Biochemist: The target is peptide deformylase from Gammaproteobacteria: MAVKEIIRMGHPTLRKVAEPYPIDKFDSPEFRQLIIDMQETLHAASGIGLAAPQINLSSQVLVIEVVDTSTRYGEVQAIPFSVFVNPKLTVLEPECTGYWEGCLSVPGLMGFVERPQHIAVEYLNARGENRSLEFKGFLATVFQHEFDHLNGTLFVDRIDDLSLFSYDQEYRDFHLSDRVYPND

The starting design is a 72-residue minibinder: GTYNVKLASEEVKMLIKAIYVYLGALRKAIREGRALVEKGEIKTKTKDQVQEEGEKKIFIIYLLFEDLNQLQ

Predicted structure:
């Protein structure tokens, strides 16, 4: 049980395509330790999502935890700590919505990013069971942000208008009325 | 019906909150148990044994969260 160091943009691991997690390792102490460490790290950072590359492990594991259901964008579904292994993503509708995103690996900076708002996800859960679900709206943005880490992509790569890339303080002072994606 | 859907959602939210409270208490107990081993007040287990036993319990809680997500 440990809070891991979150590596920052510029670290080469954040630019690798992550390896599939071995399916014969779901019963291992190593998997249990990884998931506990990821939850401890996410909780300590007050984030809503974390991908294994952000703790310097190039593996297809990400976690999401959304317990505060009241957001500036309205109510969202509560998502208690949830594990997504070897996920596959399909865009169901092409229409995008923009959010100001932040990232634990890009501290102190925010950027406006547009993403599809309706996706399907196939994945293995913490038990190694095949699951499928759909995300809409803000939660679709959250999942895609974390999923990008597994492909060596950071939110800064997806900013279409770099005049909408800002330090936290300037974001709060001049852009707060825009849609916001909290730090993962 | 509509009442059952609303009740399930609110009951699930309250259960999730209660489980997070329990998870916090479990983490605190692990830290305290490790400290007692370090001080020599617990001699029947090592710090690593306290940690491993506690982490198995934590992981069971994470699996429970998987079940709770299915209720929503």
């Amino acid at each position: 049980m440990a809070v891991k160091e979150i590596i920052r943009m510029g670290h080469p691991t954040l630019r690798k395509v992550a390896e599939p997690y071995p399916i014969d390792k779901f019963d291992s102490p190593e998997f249990r330790q990884l998931i506990i460490d990821m939850q401890e790290t996410l909780h300590a950072a007050s984030g809503i999502g974390l991908a294994a590359p952000q703790i310097n492990l190039s593996s297809q594991v990400l976690v999401i935890e959304v317990v505060d259901t009241s957001t500036r964008y309205g109510e969202v579904q509560a998502i208690p700590f949830s594990v997504f292994v070897n996920p596959k993503l399909t865009v169901l509708e092409p229409e995008c919505t923009g959010y100001w995103e932040g990232c634990l690996s890009v501290p102190g900076l925010m950027g406006f990013v547009e993403r599809p708002q309706h996706i399907a996800v196939e994945y293995l859960n913490a038990r190694g069971e095949n699951r499928s679900l759909e995300f809409k709206g803000f939660l679709a943005t959250v999942f895609q942000h974390e999923f990008d880490h597994l492909n060596g992509t950071l939110f800064v790569d997806r900013i279409d208008d770099l005049s909408l890339f800002s330090y936290d303080q300037e974001y709060r002072d001049f852009h707060l009325s825009d849609r916001v994606y909290p730090n993962d | 019906g509509t009442y059952n859907v609303k009740l399930a959602s609110e009951e699930v939210k309250m259960l999730i909150k209660a489980i997070y409270v329990y998870l916090g208490a479990l983490r605190k107990a692990i830290r305290e148990g490790r400290a007692l081993v370090e001080k020599g007040e617990i001699k029947t287990k090592t710090k690593d044994q306290v940690q491993e036993e506690g982490e198995k319990k934590i992981f069971i809680i994470y699996l429970l969260f998987e079940d709770l997500n299915q209720l929503q």

How does it sit?

Structural biologist: Every structure and binding effect here is computed rather than measured. Two binder helices meet the target. On the first, Tyr20 hydrogen-bonds to target Glu65 and Arg27 pairs with target Glu40. The second lays Phe59 and Tyr62 against a target helix, then passes the loops carrying target Pro80 and Ala126.

Biochemist: Each round makes one swap in the best design so far, the parent. What does lysine 56 to glutamate do, in the second helix?

Structural biologist: Predicted affinity falls sharply. Lys56 lies against target Arg32, so reversing its charge looks attractive, yet the variant has no reliable placement. The contacts don't explain this loss.

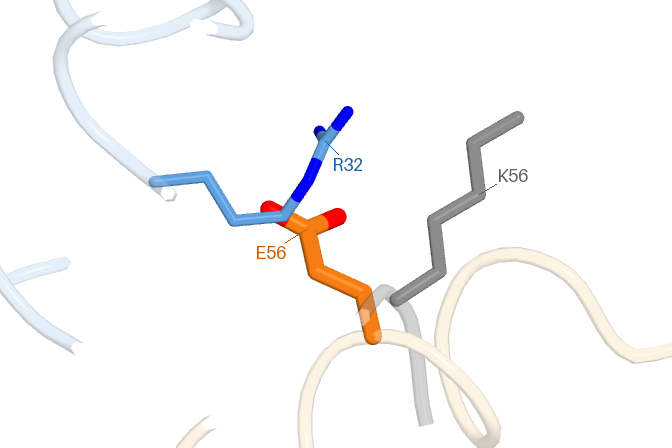
Lysine 56 (gray) to glutamate (orange), overlaid on the parent's pose beside target Arg32 (blue). In every panel, a dashed line is a polar contact in that particular model; the discussion ignores those that don't recur across predictions.

Biochemist: And isoleucine 58 to tyrosine?

Structural biologist: A large predicted loss. Ile58 rests on target Ile36, a simple hydrophobic pairing. With tyrosine no convincing complex emerges, perhaps because the longer ring doesn't fit.

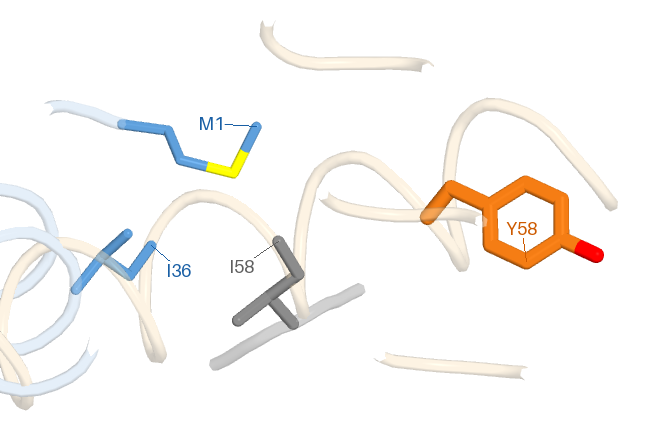
Isoleucine 58 to tyrosine, overlaid on the parent's pose near target Met1 and Ile36.

Biochemist: What about tyrosine 62 to glutamate?

Structural biologist: Predicted affinity falls steeply. Tyr62 covers target Ile35, Ile36 and Phe81 and hydrogen-bonds to target Gln39. The variant's pose is uncertain, but a carboxylate probably suits that greasy patch poorly.

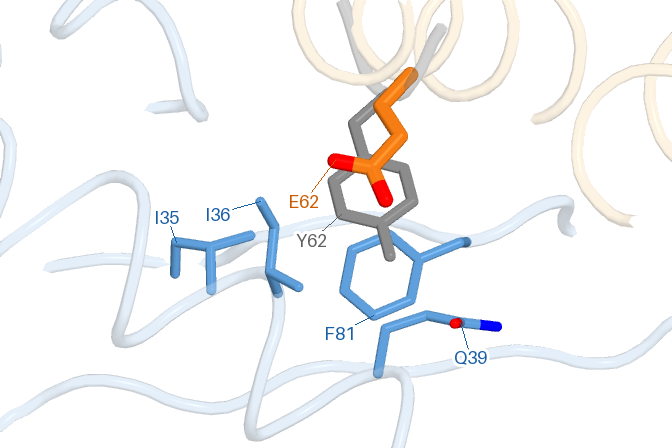
Tyrosine 62 to glutamate, overlaid on the parent's pose with target Ile35, Ile36, Gln39 and Phe81.

Biochemist: A turn further along, glutamate 66 to aspartate?

Structural biologist: A large predicted gain, and this becomes the parent. Glu66 merely leans on target Asn125 and Ala126. Asp66 hydrogen-bonds to target Tyr123 and Asn125 and forms a salt bridge with target Arg131, so one methylene less seems to position the charge better against these strands.

The pose shifts too. Binder Asp67 trades target Arg127 for Arg131, and binder Gln70 gains a hydrogen bond to target Tyr123, while binder Glu55 loses its bond to the target's Met1 backbone.

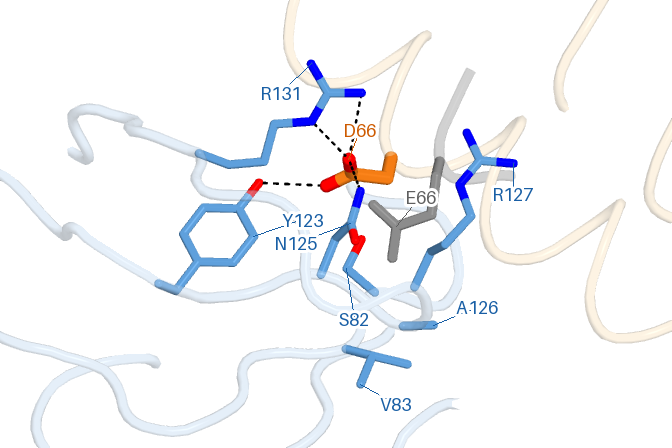
Glutamate 66 to aspartate, with target Tyr123, Asn125, Ala126 and Arg131.

Biochemist: How does glutamate 55 to asparagine fare, earlier in that helix?

Structural biologist: Predicted affinity rises, so Asn55 joins Asp66 in the parent. In the shifted pose, Glu55 touches only target Ile36. Asn55 keeps that contact, adds target Arg32 and hydrogen-bonds to target Gln33, suggesting a short neutral amide fits better. Binder Gln51 also gains a bond to the target's Met1 backbone, and binder Glu52 reaches target Pro29.

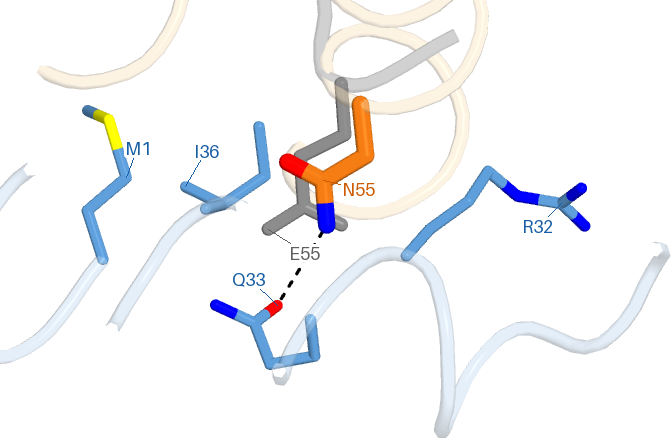
Glutamate 55 to asparagine, with target Met1, Arg32, Gln33 and Ile36.

Biochemist: And leucine 63 to tyrosine?

Structural biologist: That brings a large predicted loss. Leu63 nestles against the target loop at Ala126 and Arg127. The variant cannot be placed with confidence; the bulkier ring may crowd that loop.

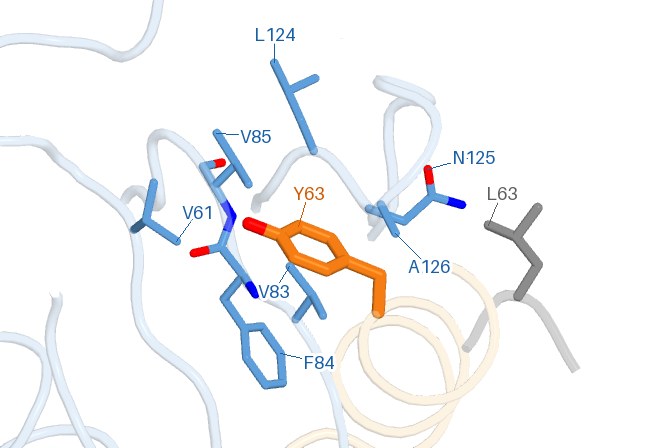
Leucine 63 to tyrosine, overlaid on the parent's pose near target Phe84, Asn125 and Ala126.

Biochemist: What happens with asparagine 55 to isoleucine?

Structural biologist: Predicted affinity falls. Isoleucine still meets target Arg32 and Ile36, but its side chain cannot hydrogen-bond to target Gln33, a plausible cost. Binder Arg27 and Glu52 also lose contact with target Met1 and Pro29, respectively.

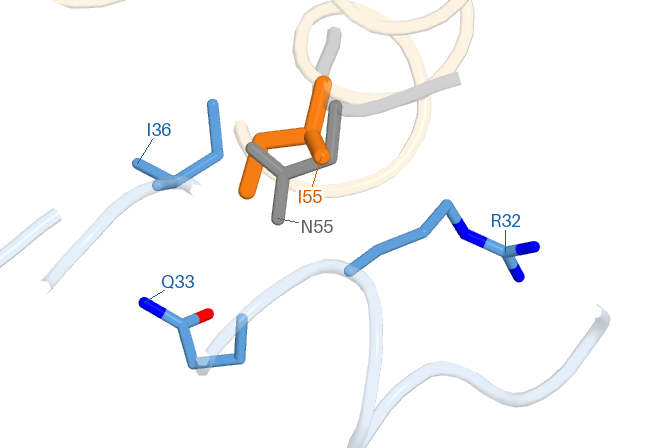
Asparagine 55 to isoleucine, with target Arg32, Gln33 and Ile36.

Biochemist: Over on the first helix, tyrosine 20 to tryptophan?

Structural biologist: The predicted loss is large. Tyr20 lies against target Val67 and Pro80 and hydrogen-bonds to the target's Glu65 and Phe81 backbone. Tryptophan touches target Gln39, Glu65 and Phe81 but makes neither bond, and its larger ring apparently cannot compensate.

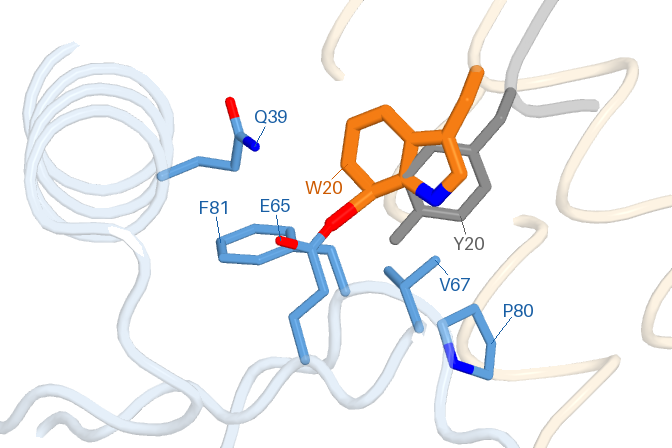
Tyrosine 20 to tryptophan, with target Gln39, Glu65, Val67, Pro80 and Phe81.

Biochemist: Back on the second helix, phenylalanine 59 to leucine?

Structural biologist: Predicted affinity holds about steady, and the parent stays. Phe59 spans target Phe31, Arg32, Ile35, Ile36 and Ala126. Leucine keeps only Arg32 and Ala126 of those, so the ring's wider reach seems dispensable.

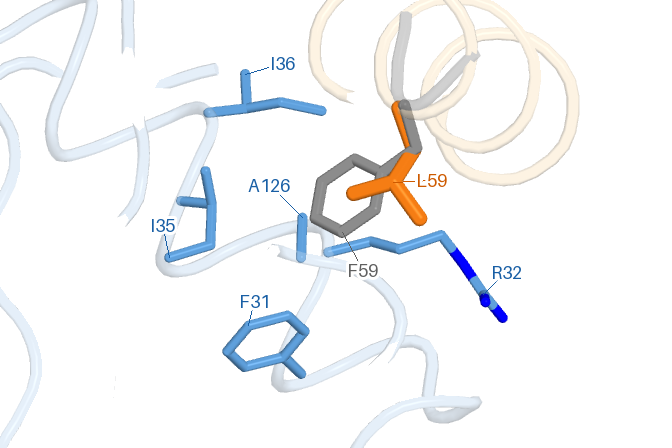
Phenylalanine 59 to leucine, with target Phe31, Arg32, Ile35, Ile36 and Ala126.

Biochemist: And phenylalanine 59 to methionine?

Structural biologist: Essentially no predicted change. Methionine retains a different subset, target Phe31, Arg32 and Ile35. A flexible chain appears to cover enough of this helix, though Phe59 remains in the parent.

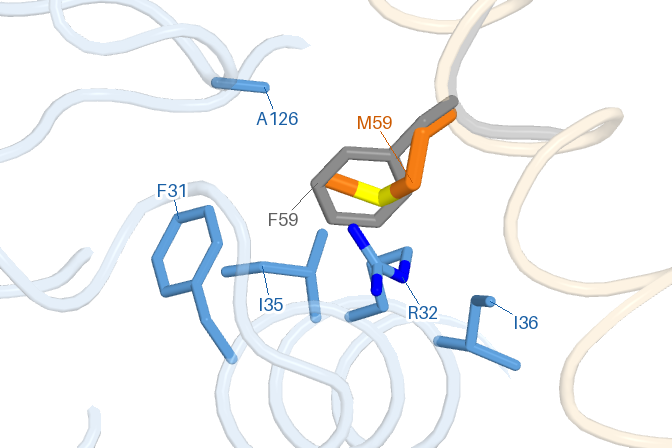
Phenylalanine 59 to methionine, with target Phe31, Arg32, Ile35, Ile36 and Ala126.

Biochemist: What does asparagine 55 to histidine do?

Structural biologist: It leaves predicted affinity about level, so Asn55 stays. Histidine contacts target Arg32, Gln33 and Ile36 without asparagine's hydrogen bond. However, binder Gln51 moves its own bond from target Met1 to Gln33, which may compensate.

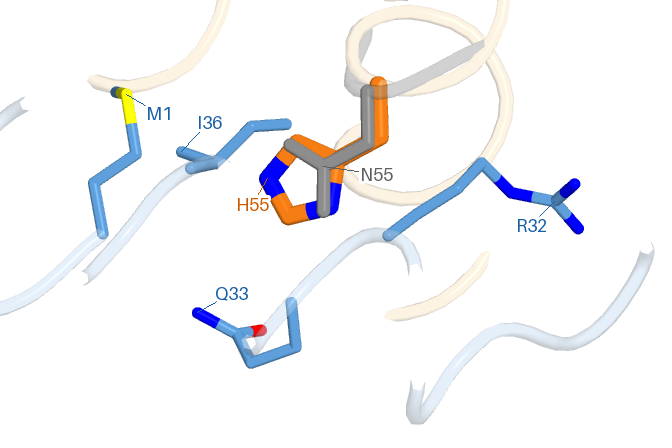
Asparagine 55 to histidine, with target Met1, Arg32, Gln33 and Ile36.

Biochemist: How about leucine 23 to histidine, in the first helix?

Structural biologist: Predicted affinity falls a long way. Leu23 only grazes target Gln39, yet the variant has no dependable pose. Interface contacts don't account for that; the leucine might support the binder's own fold.

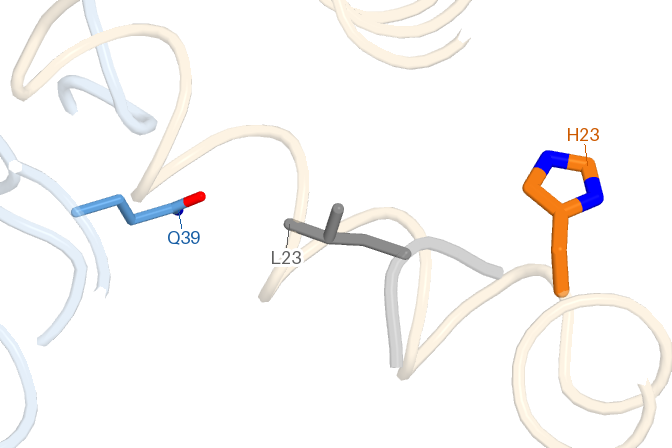
Leucine 23 to histidine, overlaid on the parent's pose beside target Gln39.

Biochemist: And phenylalanine 65 to isoleucine, in the second?

Structural biologist: This round gives a large predicted loss. Phe65 presses against target Pro80 and Phe81, which the shorter isoleucine hardly reaches. Binder Tyr20 also loses its packing against target Val67 and Pro80, so the two rings may hold this region together.

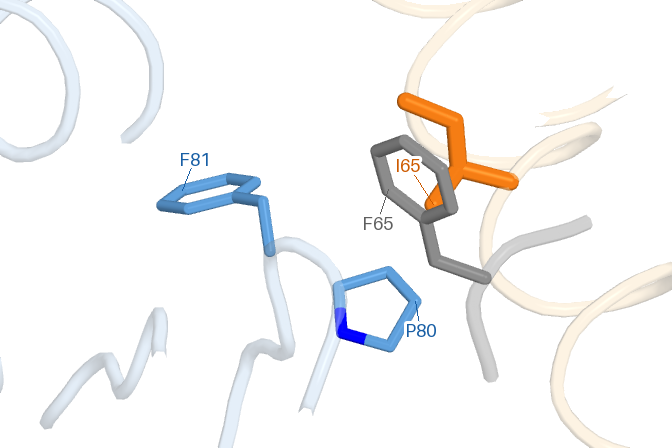
Phenylalanine 65 to isoleucine, with target Pro80 and Phe81.

Biochemist: What about tyrosine 20 to phenylalanine?

Structural biologist: Predicted affinity falls heavily. Only the hydroxyl goes, but with it goes the means of bonding to the target's Glu65 and Phe81 backbone, and no trustworthy pose remains. Alongside the tryptophan round, this suggests those bonds matter greatly.

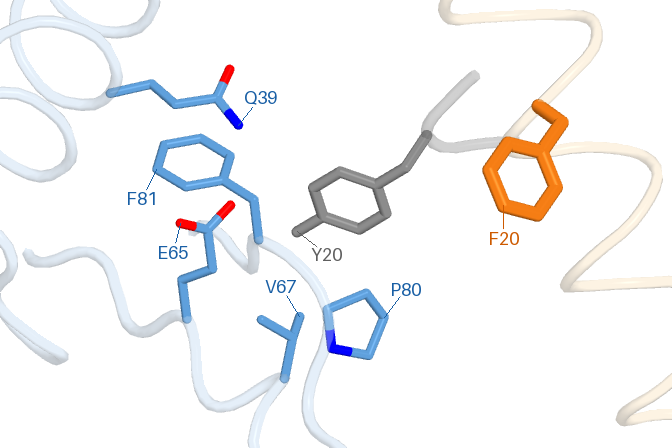
Tyrosine 20 to phenylalanine, overlaid on the parent's pose with target Glu65, Val67, Pro80 and Phe81.

Biochemist: And phenylalanine 59 to histidine?

Structural biologist: Predicted affinity is roughly unchanged, and the parent stands. Histidine keeps target Phe31, Arg32, Ile35 and Ile36, loses target Ala126 and adds a hydrogen bond to the target's Arg32 backbone. Even a polar ring seems acceptable here.

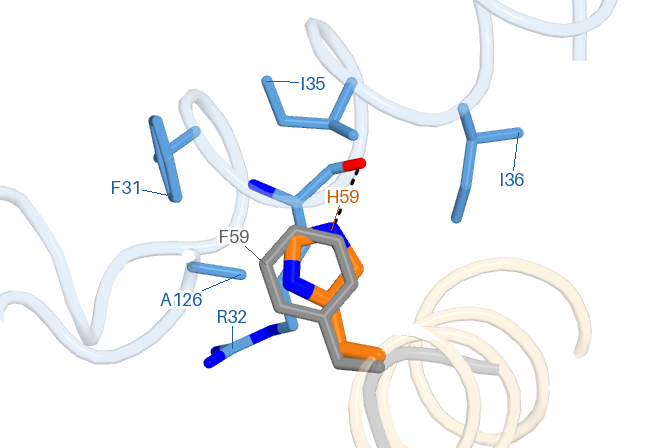
Phenylalanine 59 to histidine, with target Phe31, Arg32, Ile35, Ile36 and Ala126.

Biochemist: Which design comes out best?

Structural biologist: The one carrying glutamate 66 to aspartate and glutamate 55 to asparagine, with a confidently modelled interface and a large predicted gain over the start: GTYNVKLASEEVKMLIKAIYVYLGALRKAIREGRALVEKGEIKTKTKDQVQEEGNKKIFIIYLLFDDLNQLQ

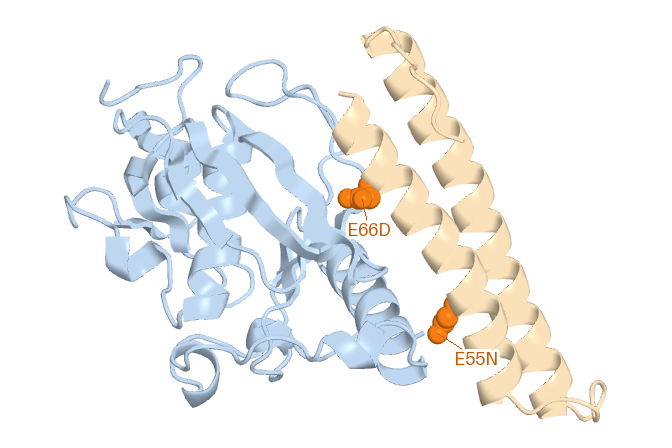
The final complex, with the target pale blue, the binder pale orange, and binder Asn55 and Asp66 as orange spheres.

Biochemist: So what does this target want from a binder?

Structural biologist: The predictions favor three aromatic anchors on the binder: Tyr20 with its hydroxyl at target Glu65, Tyr62 across target Ile35, Ile36 and Phe81, and Phe65 against target Pro80. They favor a short acid at binder position 66, facing target Tyr123, Asn125 and Arg131, and asparagine or histidine at 55 over glutamate or isoleucine. Position 59 is forgiving, accepting phenylalanine, leucine, methionine or histidine.

They argue against replacing the binder's aliphatic Ile58 or Leu63 with tyrosine, putting glutamate at 56 or 62, or putting histidine at 23. Even conservative-looking swaps, phenylalanine or tryptophan at 20 and isoleucine at 65, bring large predicted losses.